# Designing a nanobody against a GNAT family N-acetyltransferase

The target is a GNAT family N-acetyltransferase from Bacillota.

Target sequence: MNYEIRKVDEQNSKDVLELCVSEGQRGFIESPAECLKDAEEWPEFRPVGLYVDGRLVGFAMYGALLDSGGGRNLWMDRLLIDVRFQRQGYGRRFTELLIERMLSEYGEQPIYLSVYADNIGAIRLYENLGFVFIHEYDSDGEMIFRKSF

Starting nanobody, numbered sequentially: QVQLVESGGGLVQPGGSLRLSCAASGFEGVLEEMRAMGWFRQAPGQGLEAVAAISKYGDITYYADSVKGRFTISRDNSKNTLYLQMNSLRAEDTAVYYCAAVRRRVRFIAGYFKYWGQGTLVTVSS

A model of the two together, with the target as the first chain:
């Protein structure tokens, strides 16, 4: 299988906007449209399409945000796989590829993400990839995890 | 277009109370779009410190350890207003207090907030 990560641009934004979140995401997860709007307001964000064998299967957004100490925090802010392509291992595979891409773009530094406490599957996945709960919650009540290198 | 204006600052003696207000404007329902709001303060010679923050519907709040039990944050989305009730004020609470807001989920850290007021001075002094 050929896995690719491509910037969202005029050529693919229409298809990205048609991606559907999973059934468990009833208003708790930002849609691709909301993320693209965020990226307009926050130029630090990098919205990307996720491709398998040339087919768009998902969306992600990552970026570096300033913290209060003057440093930058690198975030995997959003990862979703379209409901039509779920349960095929793409979530794990693209998490690994996004980490590689983020380290290549920003250099080696900690990566942050957040996840609801009841999403046991995602938490287990992130822990297996070396993410550790930092005992902090975001404004939606999601647990904040950090991967150090 | 979003504007935040703080009011209610002033001079108060130690042990006193103040209530800060933050009026949001720009368009109808502006605060209903704000997924998080907060109060930040800056004392002379220091960086911005998160004081308190609140989610869109008030179900999640944050307080700095230095203000827990003394300060209460609240918001009234129908009136487009954020509040900070400050009780048992101490000299170390002296600072310029800023209202801040953002349309997306965030850590409660100043760099994650997009919209800022101009600040209101609180002075706690004998």

Every structure and binding effect described here is predicted by computation rather than measured.

## 1. What does R104Y/V106Q/Y115R do in CDR3?

It is predicted to destabilize the complex greatly. In the starting binder, Arg104 forms salt bridges with target Asp38 and Asp77, Val106 hydrogen-bonds through its backbone to target Ser139, and Tyr115 hydrogen-bonds to target Glu41. The candidate cannot be placed reliably, and no single mutation can be blamed.

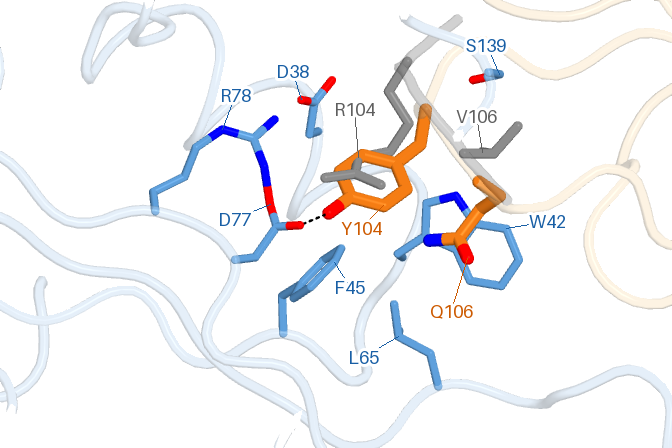
R104Y/V106Q near target Asp38, Asp77 and Ser139, with old side chains gray, new ones orange and target residues blue. These views use one predicted model apiece and draw its polar contacts as dashes; the text counts only contacts that most of the models share.

## 2. How does R104Y/F108L/I109Y fare in the same loop?

It ranks far lower, with no dependable binding geometry. Binder Phe108 originally rests on target Ser139, and Ile109 on target Asp67 and Ser68. Both candidates so far remove the binder's Arg104 charge from an acidic patch, a plausible shared cause.

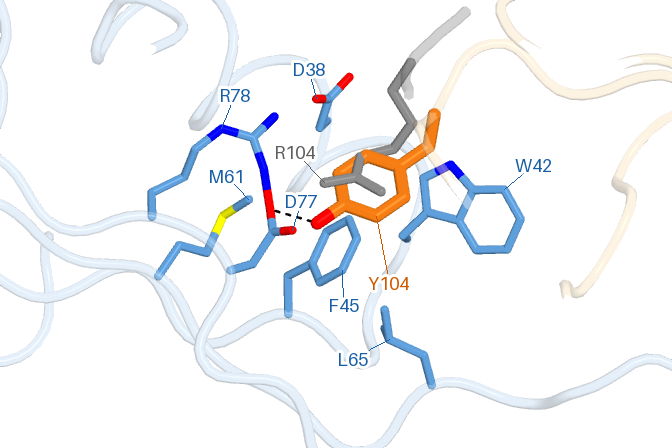
R104Y among target Asp38, Trp42, Phe45 and Asp77.

## 3. What follows from Y112D in CDR3?

The modelled interaction gets weaker. The tyrosine lies against target Leu65 and Trp75 and hydrogen-bonds to the latter, whereas aspartate only grazes target Trp42, Leu65 and Leu66. Binder Arg107 also loses its salt bridge to target Glu136. A short, negative side chain probably suits this hydrophobic patch poorly.

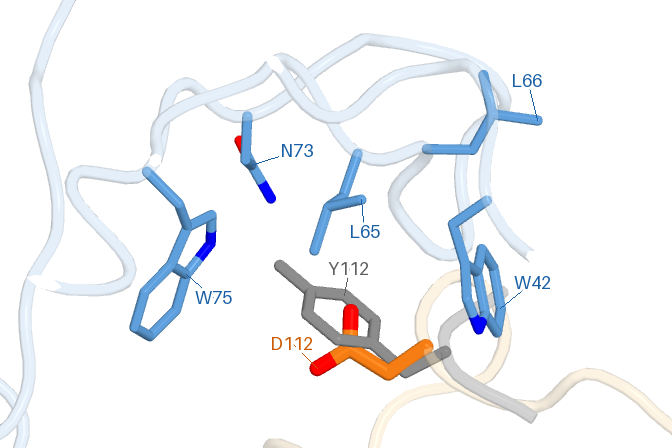
Y112D beside target Trp42, Leu65, Leu66 and Trp75.

## 4. How does R35L in CDR1 compare?

It comes out far behind in the prediction. The arginine pairs with target Asp140, a salt bridge leucine cannot make, and the candidate's placement becomes uncertain. Since this mutation comes alone, it suggests that the charge pair helps anchor the binder.

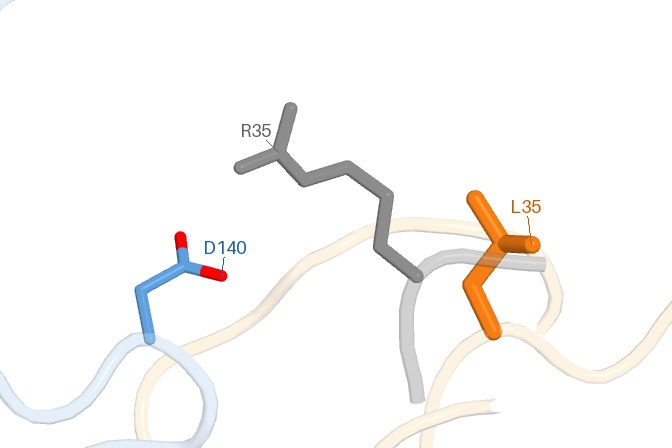
R35L next to target Asp140.

## 5. What happens with V106G in CDR3?

This mutation is expected to hurt. Glycine keeps the backbone hydrogen bonds to target Ser139, but binder Arg104 stops packing against target Asp38, and binder Arg105 loses its salt bridge to target Asp77. Glycine's flexibility may leave these neighbors less well positioned.

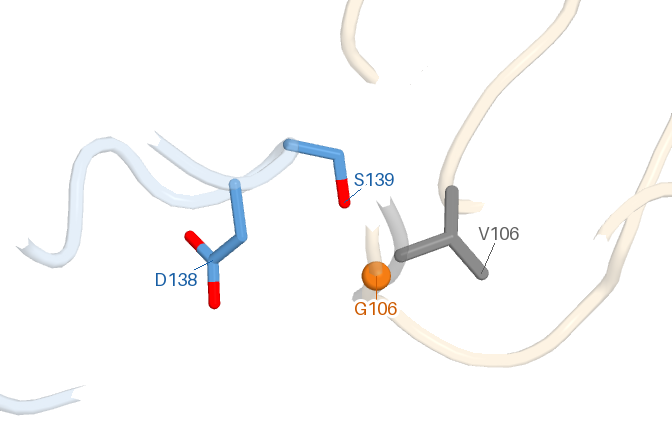
V106G alongside target Asp138 and Ser139.

## 6. Where does G58R/Y112Q rank?

It ranks higher and replaces the starting sequence as the working design. In CDR3, Gln112 trades the tyrosine's contacts with target Leu65 and Trp75 for a hydrogen bond to the backbone of target Leu66. In CDR2, Arg58 brushes target Phe28, where glycine had no lasting contact.

Nearby, binder Ser55 gains packing and a hydrogen bond with target Ser139, and binder Tyr57 meets target Tyr116. Closer engagement of CDR2 may explain the gain, though neither mutation is tested alone.

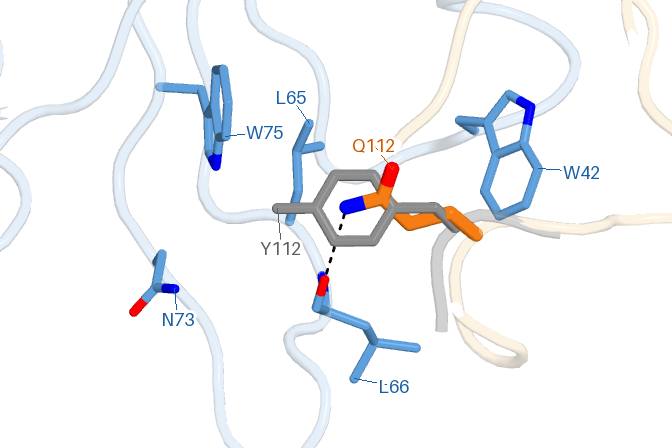
Y112Q near target Leu65, Leu66 and Trp75.

## 7. What is the effect of F108T in CDR3?

The change is predicted to destabilize the complex. Phenylalanine leans on target Ser139, while threonine makes no persistent contact. Binder Ser55 also loses its packing there, though it gains a hydrogen bond to target Asp140. Threonine may be too small or polar to cover this loop.

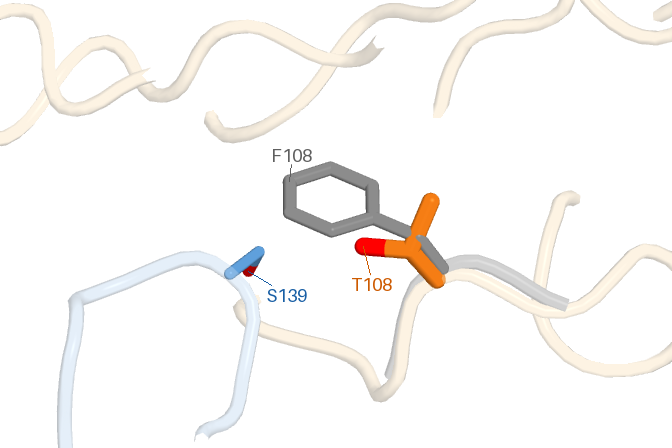
F108T beside target Ser139.

## 8. How does the complex respond to R105Y in CDR3?

The modelled interaction gets much weaker. In the working design, Arg105 forms salt bridges with target Glu30, Asp77, Asp138 and Glu142, despite the like charge of target Arg78 nearby. Tyrosine instead hydrogen-bonds to target Ser139 and Asp140, and binder Arg107 loses its packing against target Trp75. New salt bridges elsewhere apparently cannot make up for removing a positive charge from this acidic cluster.

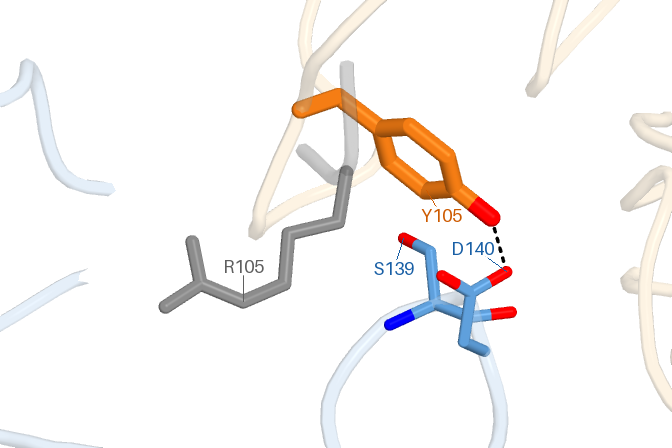
R105Y near target Ser139 and Asp140, with the old binder laid onto the new pose.

## 9. What comes of F108Y/F113S in CDR3?

The pair ranks far lower and yields no trustworthy complex. Beforehand, binder Phe108 sits against target Ser139, while Phe113 only skims target Trp42. These modest contacts do not explain so large a drop.

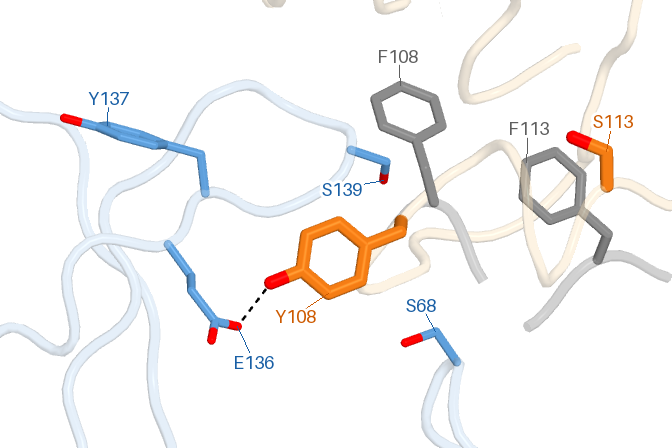
F108Y/F113S with target Ser68, Glu136, Tyr137 and Ser139.

## 10. How does F108W/A110P/K114R perform in CDR3?

It comes out about level in the prediction and is not kept. Binder Trp108 preserves the contact with target Ser139, and Pro110, like alanine, has no steady partner. Binder Arg114 stays against target Trp42 but exchanges lysine's contacts with target Glu41 for a salt bridge to Glu44, perhaps an even trade.

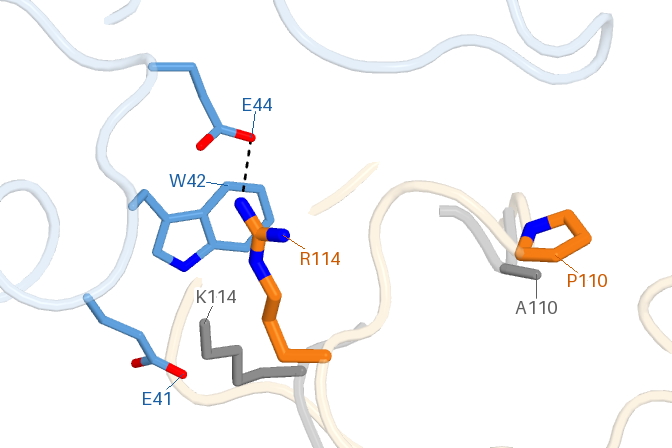
A110P/K114R with target Glu41, Trp42 and Glu44.

## 11. What does R104G/R105I/K114T bring to CDR3?

It is expected to hurt badly, and no reliable arrangement emerges. The binder gives up the arginines that pair with target Asp77 and the surrounding acids, along with the lysine lying against target Glu41 and Trp42. Losing so much positive charge opposite an acidic surface is the likely cause.

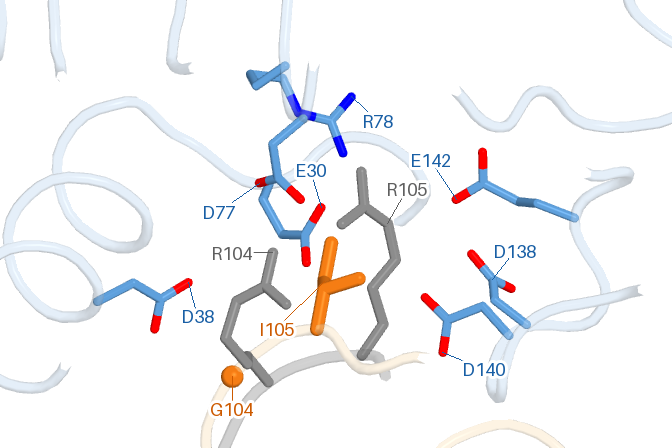
R104G/R105I near target Glu30, Asp38, Asp77 and Glu142, with the candidate laid onto the earlier design's pose.

## 12. How does F108I fare in CDR3?

It is predicted to stabilize the complex and joins the working design. Isoleucine contacts target Asp138 as well as Ser139, and binder Arg104 regains its packing against target Trp42, although binder Ser55 and Lys114 lose hydrogen bonds. This branched hydrocarbon may fit the target loop better than a flat ring or the smaller, polar threonine.

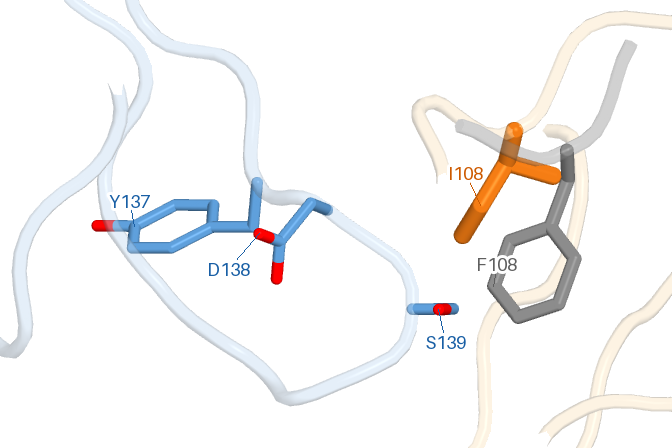
F108I beside target Tyr137, Asp138 and Ser139.

## 13. Where does Y57V/K114R leave the binder?

Its rank is essentially unchanged, so the working design stays. In CDR2, position 57 swaps a faint touch on target Phe28 for packing against Asp140. In CDR3, position 114 shifts from target Glu41 to Trp42. The contacts seem to move without net benefit.

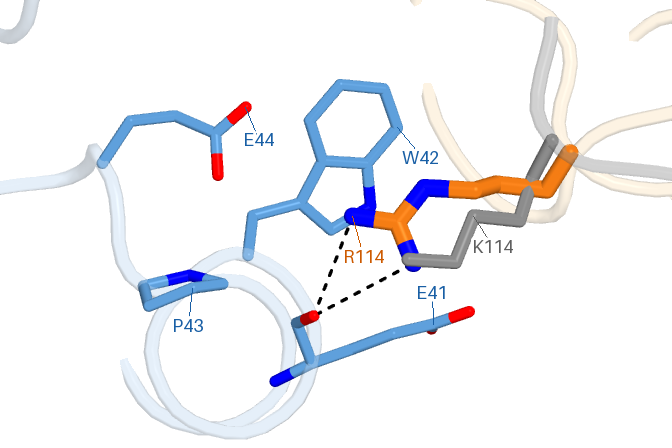
K114R near target Glu41, Trp42, Pro43 and Glu44.

## 14. What happens with M37V/I60F/F113Y?

This candidate comes out ahead in the prediction and becomes the working design. In CDR2, Ile60 touches only target Asp140, whereas Phe60 spreads across target Tyr137, Ser139, Asp140 and Gly141. Position 37 in CDR1 has no steady contact before or after, and Tyr113 in CDR3 just reaches target Ser139.

Binder Arg58 also gains a salt bridge to target Asp118, while binder Tyr115 loses its hydrogen bond to target Glu41. The broad phenylalanine ring is a plausible contributor, but the result belongs to the three mutations together.

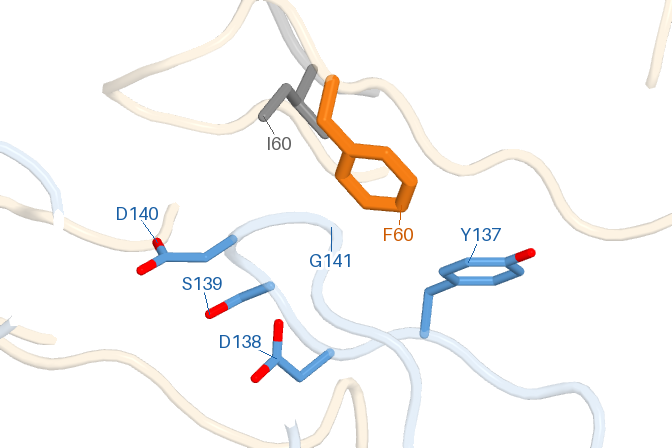
I60F against the target stretch from Tyr137 to Gly141.

## 15. What does V102I do in CDR3?

The modelled interaction stays about as strong, and the mutation is not carried forward. Both side chains rest on target Trp42, so the extra carbon appears to add little, even though binder Tyr57 picks up a hydrogen bond to the backbone of target Gly27.

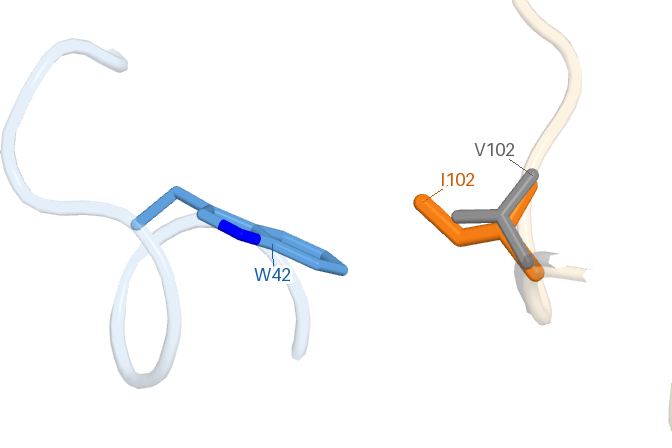
V102I next to target Trp42.

## 16. How does R105K/V106W in CDR3 compare?

It falls far behind in the prediction, with no convincing placement. Lysine keeps the charge of binder Arg105 but lacks the broad guanidinium group that engages the target's acidic cluster. Tryptophan may crowd the space where binder Val106 meets target Trp42 and Ser139. Either mutation could be responsible.

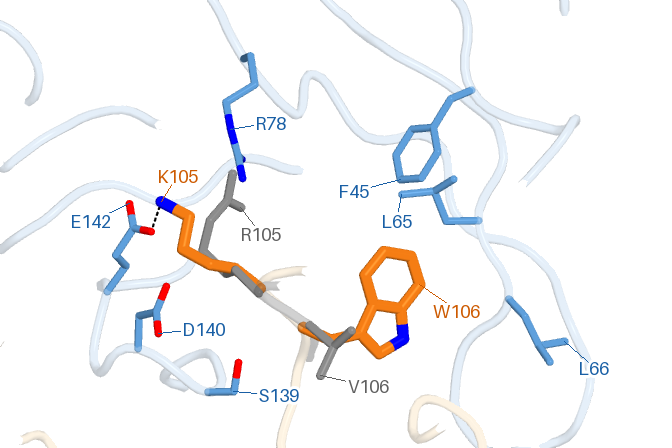
R105K/V106W near target Arg78, Ser139, Asp140 and Glu142.

## 17. What follows from F60K/V106R/Q112M?

The combination is predicted to destabilize the complex severely, leaving its geometry unresolved. The binder loses the Phe60 ring that covers the loop around target Asp140, and the Gln112 amide that bonds to target Leu66, while compact Val106 becomes long and charged. The effects cannot be separated, but added positive charge evidently does not guarantee a predicted gain.

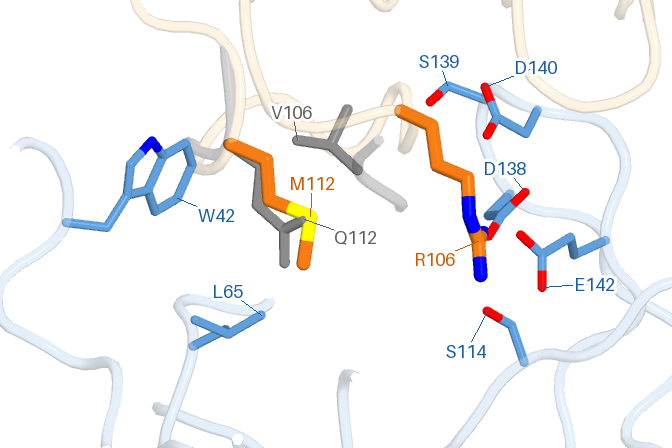
V106R/Q112M near target Trp42, Leu65 and Ser139, with the candidate laid onto the earlier design's pose.

## What does this target want from a binder?

The best design is candidate 14, which carries M37V/G58R/I60F/F108I/Y112Q/F113Y. It ranks far higher than the start, and its interface is predicted with confidence.

Final sequence: QVQLVESGGGLVQPGGSLRLSCAASGFEGVLEEMRAVGWFRQAPGQGLEAVAAISKYRDFTYYADSVKGRFTISRDNSKNTLYLQMNSLRAEDTAVYYCAAVRRRVRIIAGQYKYWGQGTLVTVSS

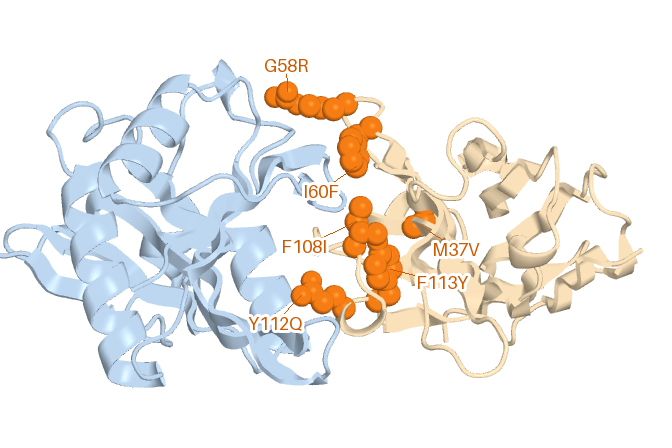
The whole final complex, with the target pale blue, the binder pale orange and side chains that differ from the start as orange spheres.

The predictions favor arginines placed against the target's acids. Binder Arg35, facing target Asp140, and Arg105, facing target Glu30, Asp77, Asp138 and Glu142, have the clearest support from single mutations. Binder Arg104 also appears important, though it is changed only in combinations. Binder Arg58 and Arg107 add salt bridges to target Asp118 and Glu136, respectively.

Around these charges, the predictions favor hydrophobic side chains along the loop containing target Ser139: on the binder, valine at 106, isoleucine at 108 and, less certainly, phenylalanine at 60. Binder position 112 accommodates a neutral hydrogen-bonding side chain, 102 accepts valine or isoleucine, and 114 appears to accept lysine or arginine.

They disfavor removing the binder's central arginines, or placing aspartate at 112, glycine at 106 or threonine at 108. Larger side chains at binder position 106 are also suspect, although each comes with other mutations.